Design review of a nanobody against an ABM domain-containing protein

The target, an ABM domain-containing protein: MSEQIRLVILITTLPGRGHEQIAAFERLAPTVRAEEGCLRYDLHQVAGDPDRFVLIEQWAGRQALDAHDAAPHMVEADAANKAFRAGPAEVIRLAADPVA

The starting nanobody (VHH): QVQLVETGGGLVQPGGSLRLSCTASGFSLSDSNSHWVRQAPGKGLEWLSGIVGESGTTFYADSVKGRFTISRDNAKNTLYLQMNSLQPDDTAVYFCAKKAPMSSGQREFYWGQGTQVTVSS

Predicted complex (target, then binder):
Amino acid sequence: MSEQIRLVILITTLPGRGHEQIAAFERLAPTVRAEEGCLRYDLHQVAGDPDRFVLIEQWAGRQALDAHDAAPHMVEADAANKAFRAGPAEVIRLAADPVA
Amino acid sequence: QVQLVETGGGLVQPGGSLRLSCTASGFSLSDSNSHWVRQAPGKGLEWLSGIVGESGTTFYADSVKGRFTISRDNAKNTLYLQMNSLQPDDTAVYFCAKKAPMSSGQREFYWGQGTQVTVSS
Repeated sequence: MSEQIRLVILITTLPGRGHEQIAAFERLAPTVRAEEGCLRYDLHQVAGDPDRFVLIEQWAGRQALDAHDAAPHMVEADAANKAFRAGPAEVIRLAADPVA
Repeated sequence: QVQLVETGGGLVQPGGSLRLSCTASGFSLSDSNSHWVRQAPGKGLEWLSGIVGESGTTFYADSVKGRFTISRDNAKNTLYLQMNSLQPDDTAVYFCAKKAPMSSGQREFYWGQGTQVTVSS
């Protein structure tokens, strides 16, 4: 039985281009959420900073995350995102279980 | 420092074959998934093939299935695309892309510079 994977993704866009991140997410999210083992895929804009975002990802296990990372729509989205992102997104892998 | 470098492109006649190589440095290709993607003149990106990091399971777009073969040599840290039965509409710049491993702290793909393939009489 695979342990769930919880990720926090930190995204920064070029100044004034946060709306492009939102538009890109709106186009991509339905496809990602339909992937087998996608439990959560939510984008949050940082309050007070329209060019900074947190993406919350939750996957049923490593097999689901690996399939997601291999998906053609993710490769294509990454190429397109280069136009408006200030740099590579950072990732924090959380423990599988929240602290009680 | 992380790099992907594609080689092996060139001019080939219709029906011909080419093998593209993508050599990685700064990380192991087996630690995450790798892909071949192409961009024809004036067109968007087209995903062609992928290979899963540890398992080595391969995937293909319908447009190239049966003609193209993705493979990986872990000892040489090199990804390959064997392209057979090439036709003029396979003319494109071919890129390799690799998902950054989780240990890098980054959640993006690394991309090579591309190698030109031209299929013409």

Numbering runs sequentially along each chain and follows no antibody scheme. Nothing was assayed, and all structures and effects on binding were predicted by a model.

The site combined a largely helical stretch of the target, from R62 to K82, with strands bearing L7, I9, E57 and A89 to R93. In the starting complex, the binder's CDR3 paired backbone to backbone with target A89 and V91 and also reached the helices, where CDR1, CDR2 and the framework residues W47 and W111 added contacts. Each design was built on and compared with the template, meaning the best design up to that point.

The outcome of N33D/F109L was a predicted loss of binding. In the template, N33 in CDR1 hydrogen-bonded to the backbone of target D66, and F109 in CDR3 lay against target M74, V75 and D78. The variant could not be placed reliably on the target. Either an acid near D66 or the missing ring might have hurt, but the two were not separated.

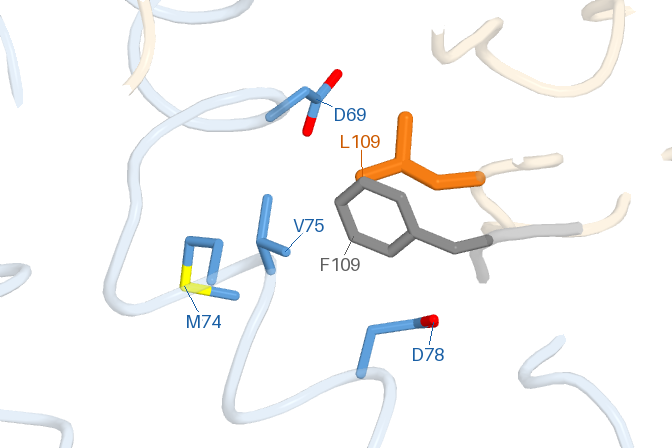
F109L near target M74, V75 and D78, with the old side chain gray, the new one orange and target residues blue. These views use one predicted model apiece and draw its polar contacts as dashes; only those that persist from model to model count as bonds in the text.

In the modelled complex, H35Q was an affinity-neutral change. The CDR1 histidine touched target A70 and V75, whereas glutamine kept only V75. Elsewhere, binder V52 met target D66 and binder R107 stopped packing against target E57. These shifts may have balanced out, and the template kept H35.

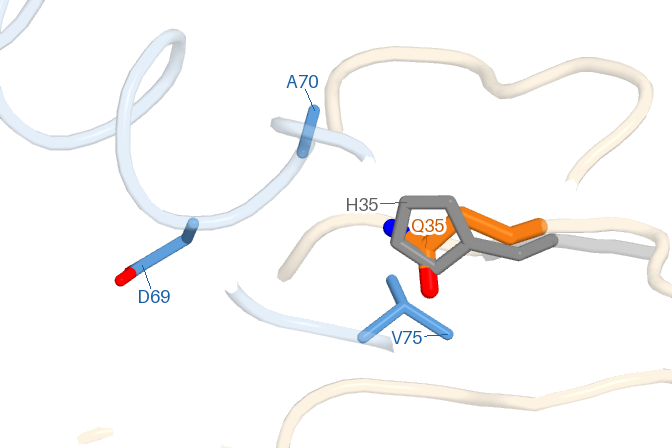
H35Q beside target D69, A70 and V75.

Introducing K99D gave a decline in predicted binding. K99 in CDR3 had formed a salt bridge with target D69, and the variant had no dependable bound structure. Trading that bridge for a short acidic side chain near D69 plausibly accounted for the cost in this template.

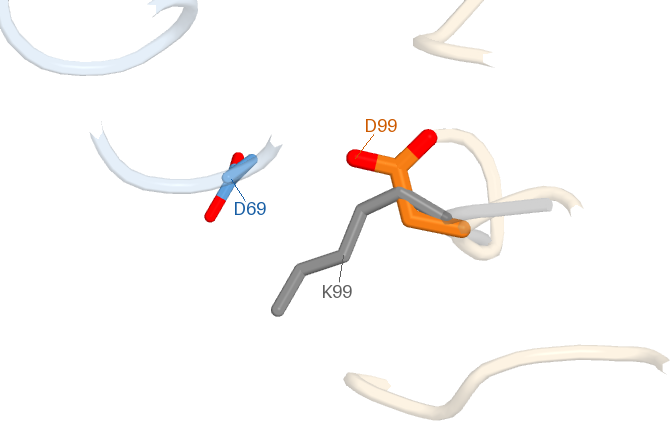
K99D beside target D69.

The result of R107V was a large loss of predicted binding. R107 in CDR3 lay along target L7, I9 and V91, formed salt bridges with E57 and D69, and shared a backbone hydrogen bond with A89. The variant's contacts were uncertain, but valine has neither the reach nor the charge to serve both the nonpolar patch and the acids.

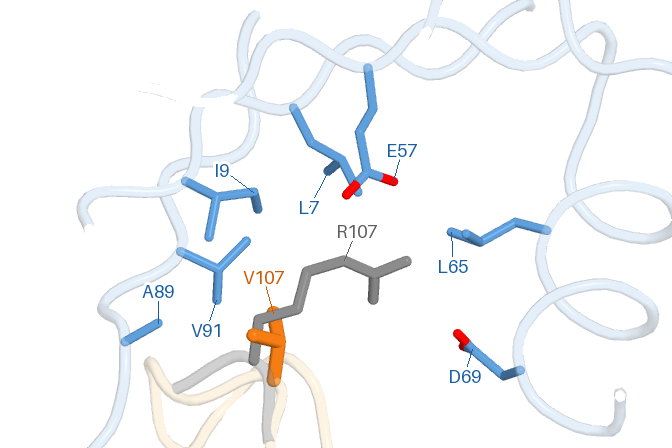
R107V among target L7, I9, E57, D69, A89 and V91.

F109V was computed to be an affinity-reducing change. Valine still touched target D78 and kept the backbone hydrogen bond to K82, but lost M74, V75 and the backbone bond to D78. The neighbouring binder E108 also lost its salt bridge to K82. The smaller side chain appeared unable to cover the helical surface as the ring had.

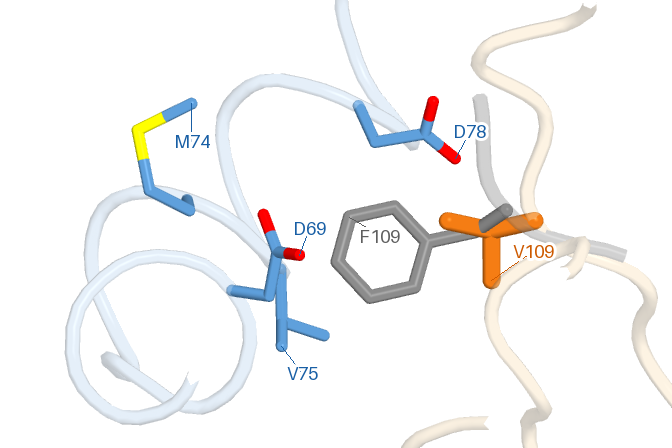
F109V near target M74, V75 and D78.

With G105D came a decline in expected binding. This CDR3 glycine made a backbone hydrogen bond with target V91, and the variant gave no trustworthy placement. A side chain here may have crowded the strand or disfavoured the backbone shape needed for pairing. The starting sequence remained the template.

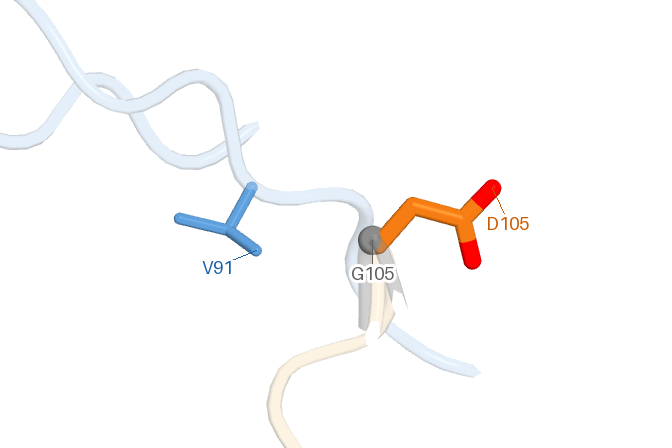
G105D beside target V91.

The outcome of V52M/M102E was a predicted gain in binding. In CDR2, V52 had made no lasting contact, and methionine only grazed target A70. In CDR3, M102 had rested on target L7 and V91, while glutamate formed a salt bridge with R62 instead. Binder W47 gained a backbone hydrogen bond to target E76, though binder N33 lost its bond to D66. The new charge pair was a plausible contributor, but neither replacement was tested alone. Both entered the template.

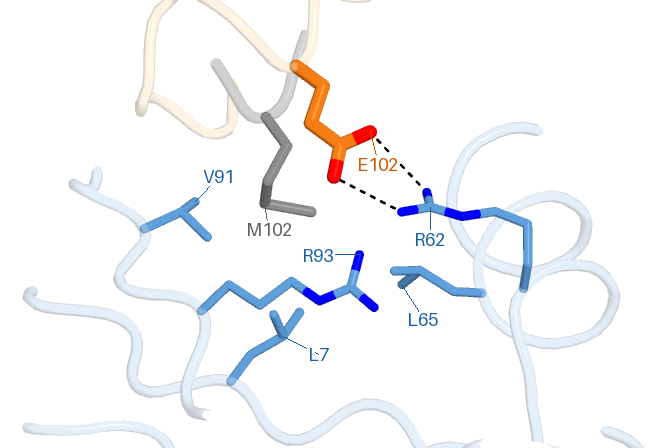
M102E among target L7, R62, V91 and R93.

In the modelled complex, Q106V was an affinity-enhancing change. Glutamine at this CDR3 position touched target P88, and valine touched both P88 and A89. A nonpolar, beta-branched residue probably suited this surface and the extended backbone running beside it. V106 was carried forward.

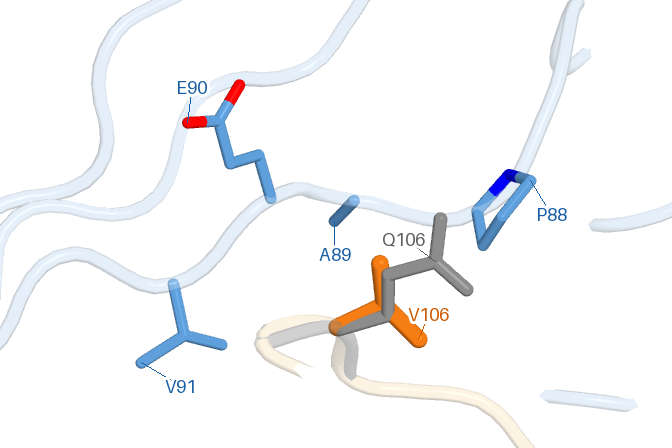
Q106V beside target P88, A89, E90 and V91.

Introducing N33S brought a large improvement in predicted binding. By this stage the asparagine only brushed target D66, D69 and A70. Serine settled against A70, and binder M52 now packed there too, suggesting that the smaller residue let CDR1 and CDR2 sit more snugly on the helix. This design became the template.

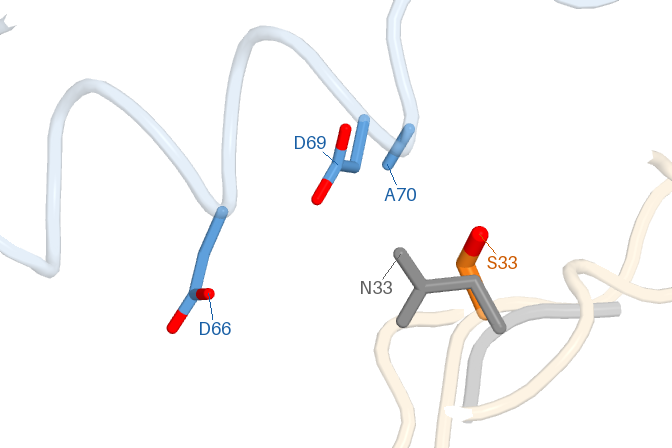
N33S beside target D66, D69 and A70.

The result of S33Y was a large predicted loss of binding. Tyrosine touched target D66, D69 and A70 and hydrogen-bonded to D66. However, binder W47 lost target V75, M52 lost A70, and E102 lost a salt bridge it had acquired with R93. The bulky ring seemed to make its own contacts by displacing those of other residues.

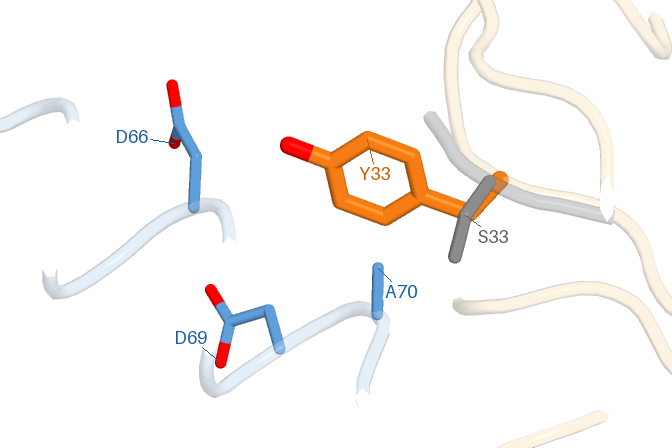
S33Y beside target D66, D69 and A70.

M52K/F109H was computed to be a strongly affinity-reducing change. M52 had lain against target D66 and A70, while lysine found no stable partner. Histidine at 109 kept target V75 and hydrogen-bonded to D78 but lost M74, and binder W111 lost its own bond to D78. Both replacements gave up nonpolar packing, so the cost could not be assigned to either.

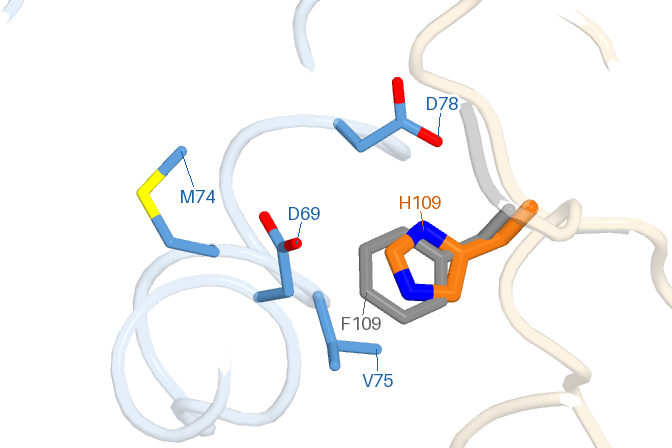
F109H near target M74, V75 and D78.

Introducing K99E gave no real shift in predicted binding. In this template K99 touched target D69 without the earlier salt bridge, and glutamate kept that contact despite bringing like charges together. A positive charge was therefore apparently dispensable here. The contrast with K99D could reflect glutamate's greater length or the altered template. K99 was retained.

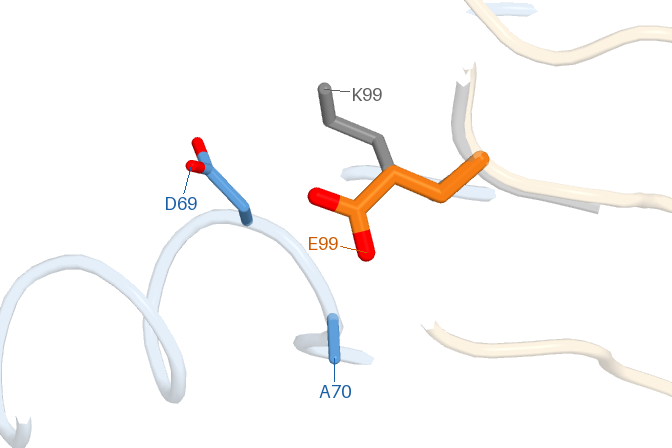
K99E beside target D69 and A70.

The outcome of M52G/E108G was a large loss of expected binding. Glycine at 52 gave up the packing on target D66 and A70. In CDR3, E108 had formed a salt bridge with target K82 and touched P88, whereas glycine only skimmed D78. Binder V106 also lost A89, and F109 lost its backbone bond to K82. Missing side chains and looser loops could both have contributed, with each position's share unknown.

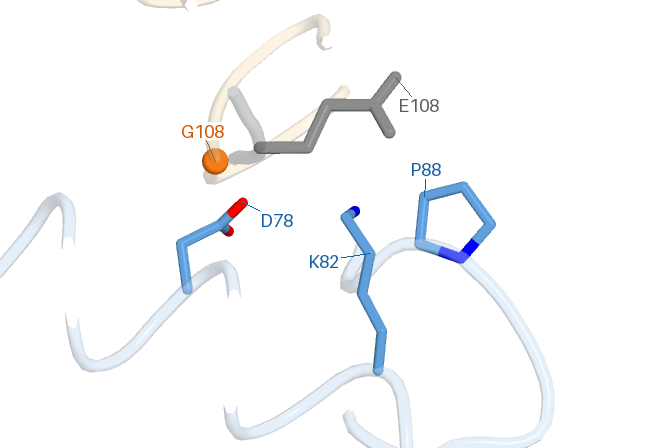
E108G near target D78, K82 and P88.

In the modelled complex, E108M was an affinity-neutral change. Methionine stayed against target P88 without the K82 salt bridge, and binder V106 slipped off A89. This suggested that the charge pair was not essential as long as a side chain still covered P88. The template kept E108.

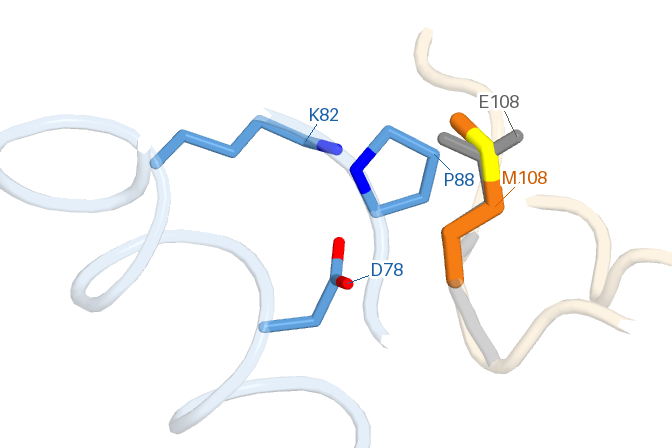
E108M near target D78, K82 and P88.

With H35F came a steep decline in predicted binding. Phenylalanine touched target A70 and V75 just as histidine had, but binder W47 lost its packing and backbone bond with target E76, and M52 lost A70. Since glutamine had been tolerated earlier, the larger, wholly nonpolar ring may have fitted poorly among its neighbours.

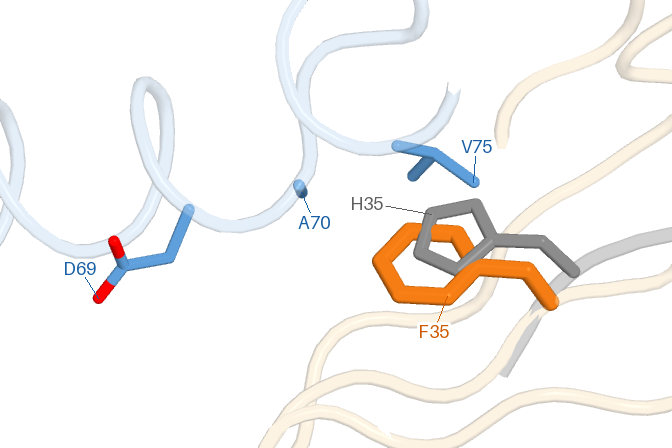
H35F beside target D69, A70 and V75.

The result of F109T was a predicted loss of binding. Threonine hydrogen-bonded to target D78 but gave up the ring's packing on M74, V75 and D78. Binder W111 lost its bond to D78, while K99 gained a salt bridge there. The new polar contacts apparently did not make up for the uncovered surface.

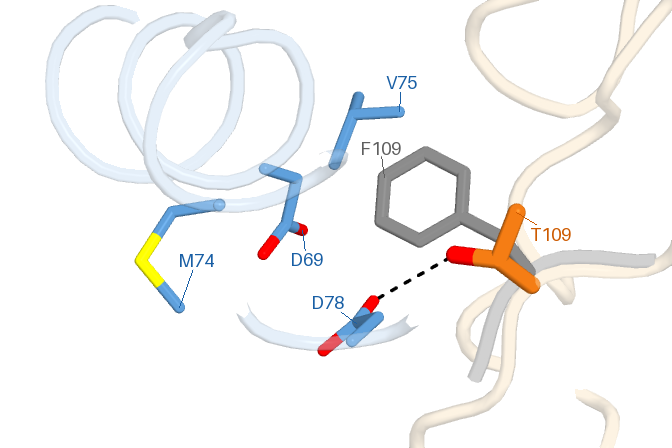
F109T near target M74, V75 and D78.

The best design overall was N33S/V52M/M102E/Q106V, which had a confidently modelled interface and was predicted to bind far better than the start.

Its sequence: QVQLVETGGGLVQPGGSLRLSCTASGFSLSDSSSHWVRQAPGKGLEWLSGIMGESGTTFYADSVKGRFTISRDNAKNTLYLQMNSLQPDDTAVYFCAKKAPESSGVREFYWGQGTQVTVSS

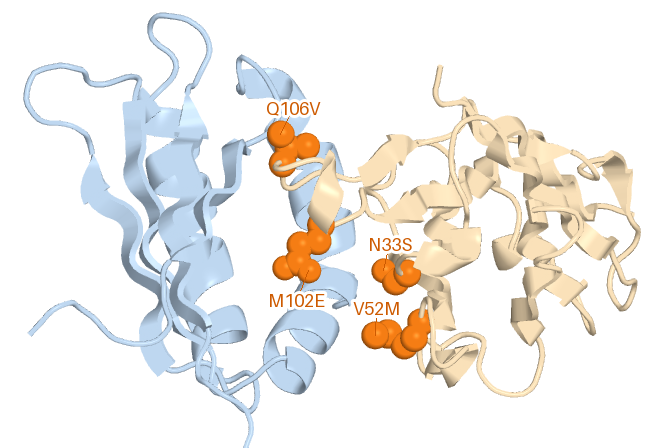
The whole final complex, with the target pale blue, the binder pale orange and the side chains that differ from the start as orange spheres.

Along the target's strands, the predictions favoured a CDR3 that paired with the backbone of A89 and V91, with glycine at binder position 105, valine at 106 and an arginine at 107 reaching target E57 and D69. They also favoured glutamate at 102, facing target R62 and R93, together with methionine at 52 against D66 and A70, although these were supported only as a pair.

On the helices, they favoured a small residue such as serine at binder position 33, histidine or glutamine at 35, and phenylalanine at 109 over target M74, V75 and D78, with binder W47, F59 and W111 completing the surface. Charge seemed to matter less at binder 99 and 108, where other long side chains were tolerated. The predictions argued against tyrosine at 33, phenylalanine at 35, aspartate at 99 or 105, valine at 107, and smaller or more polar residues at 109.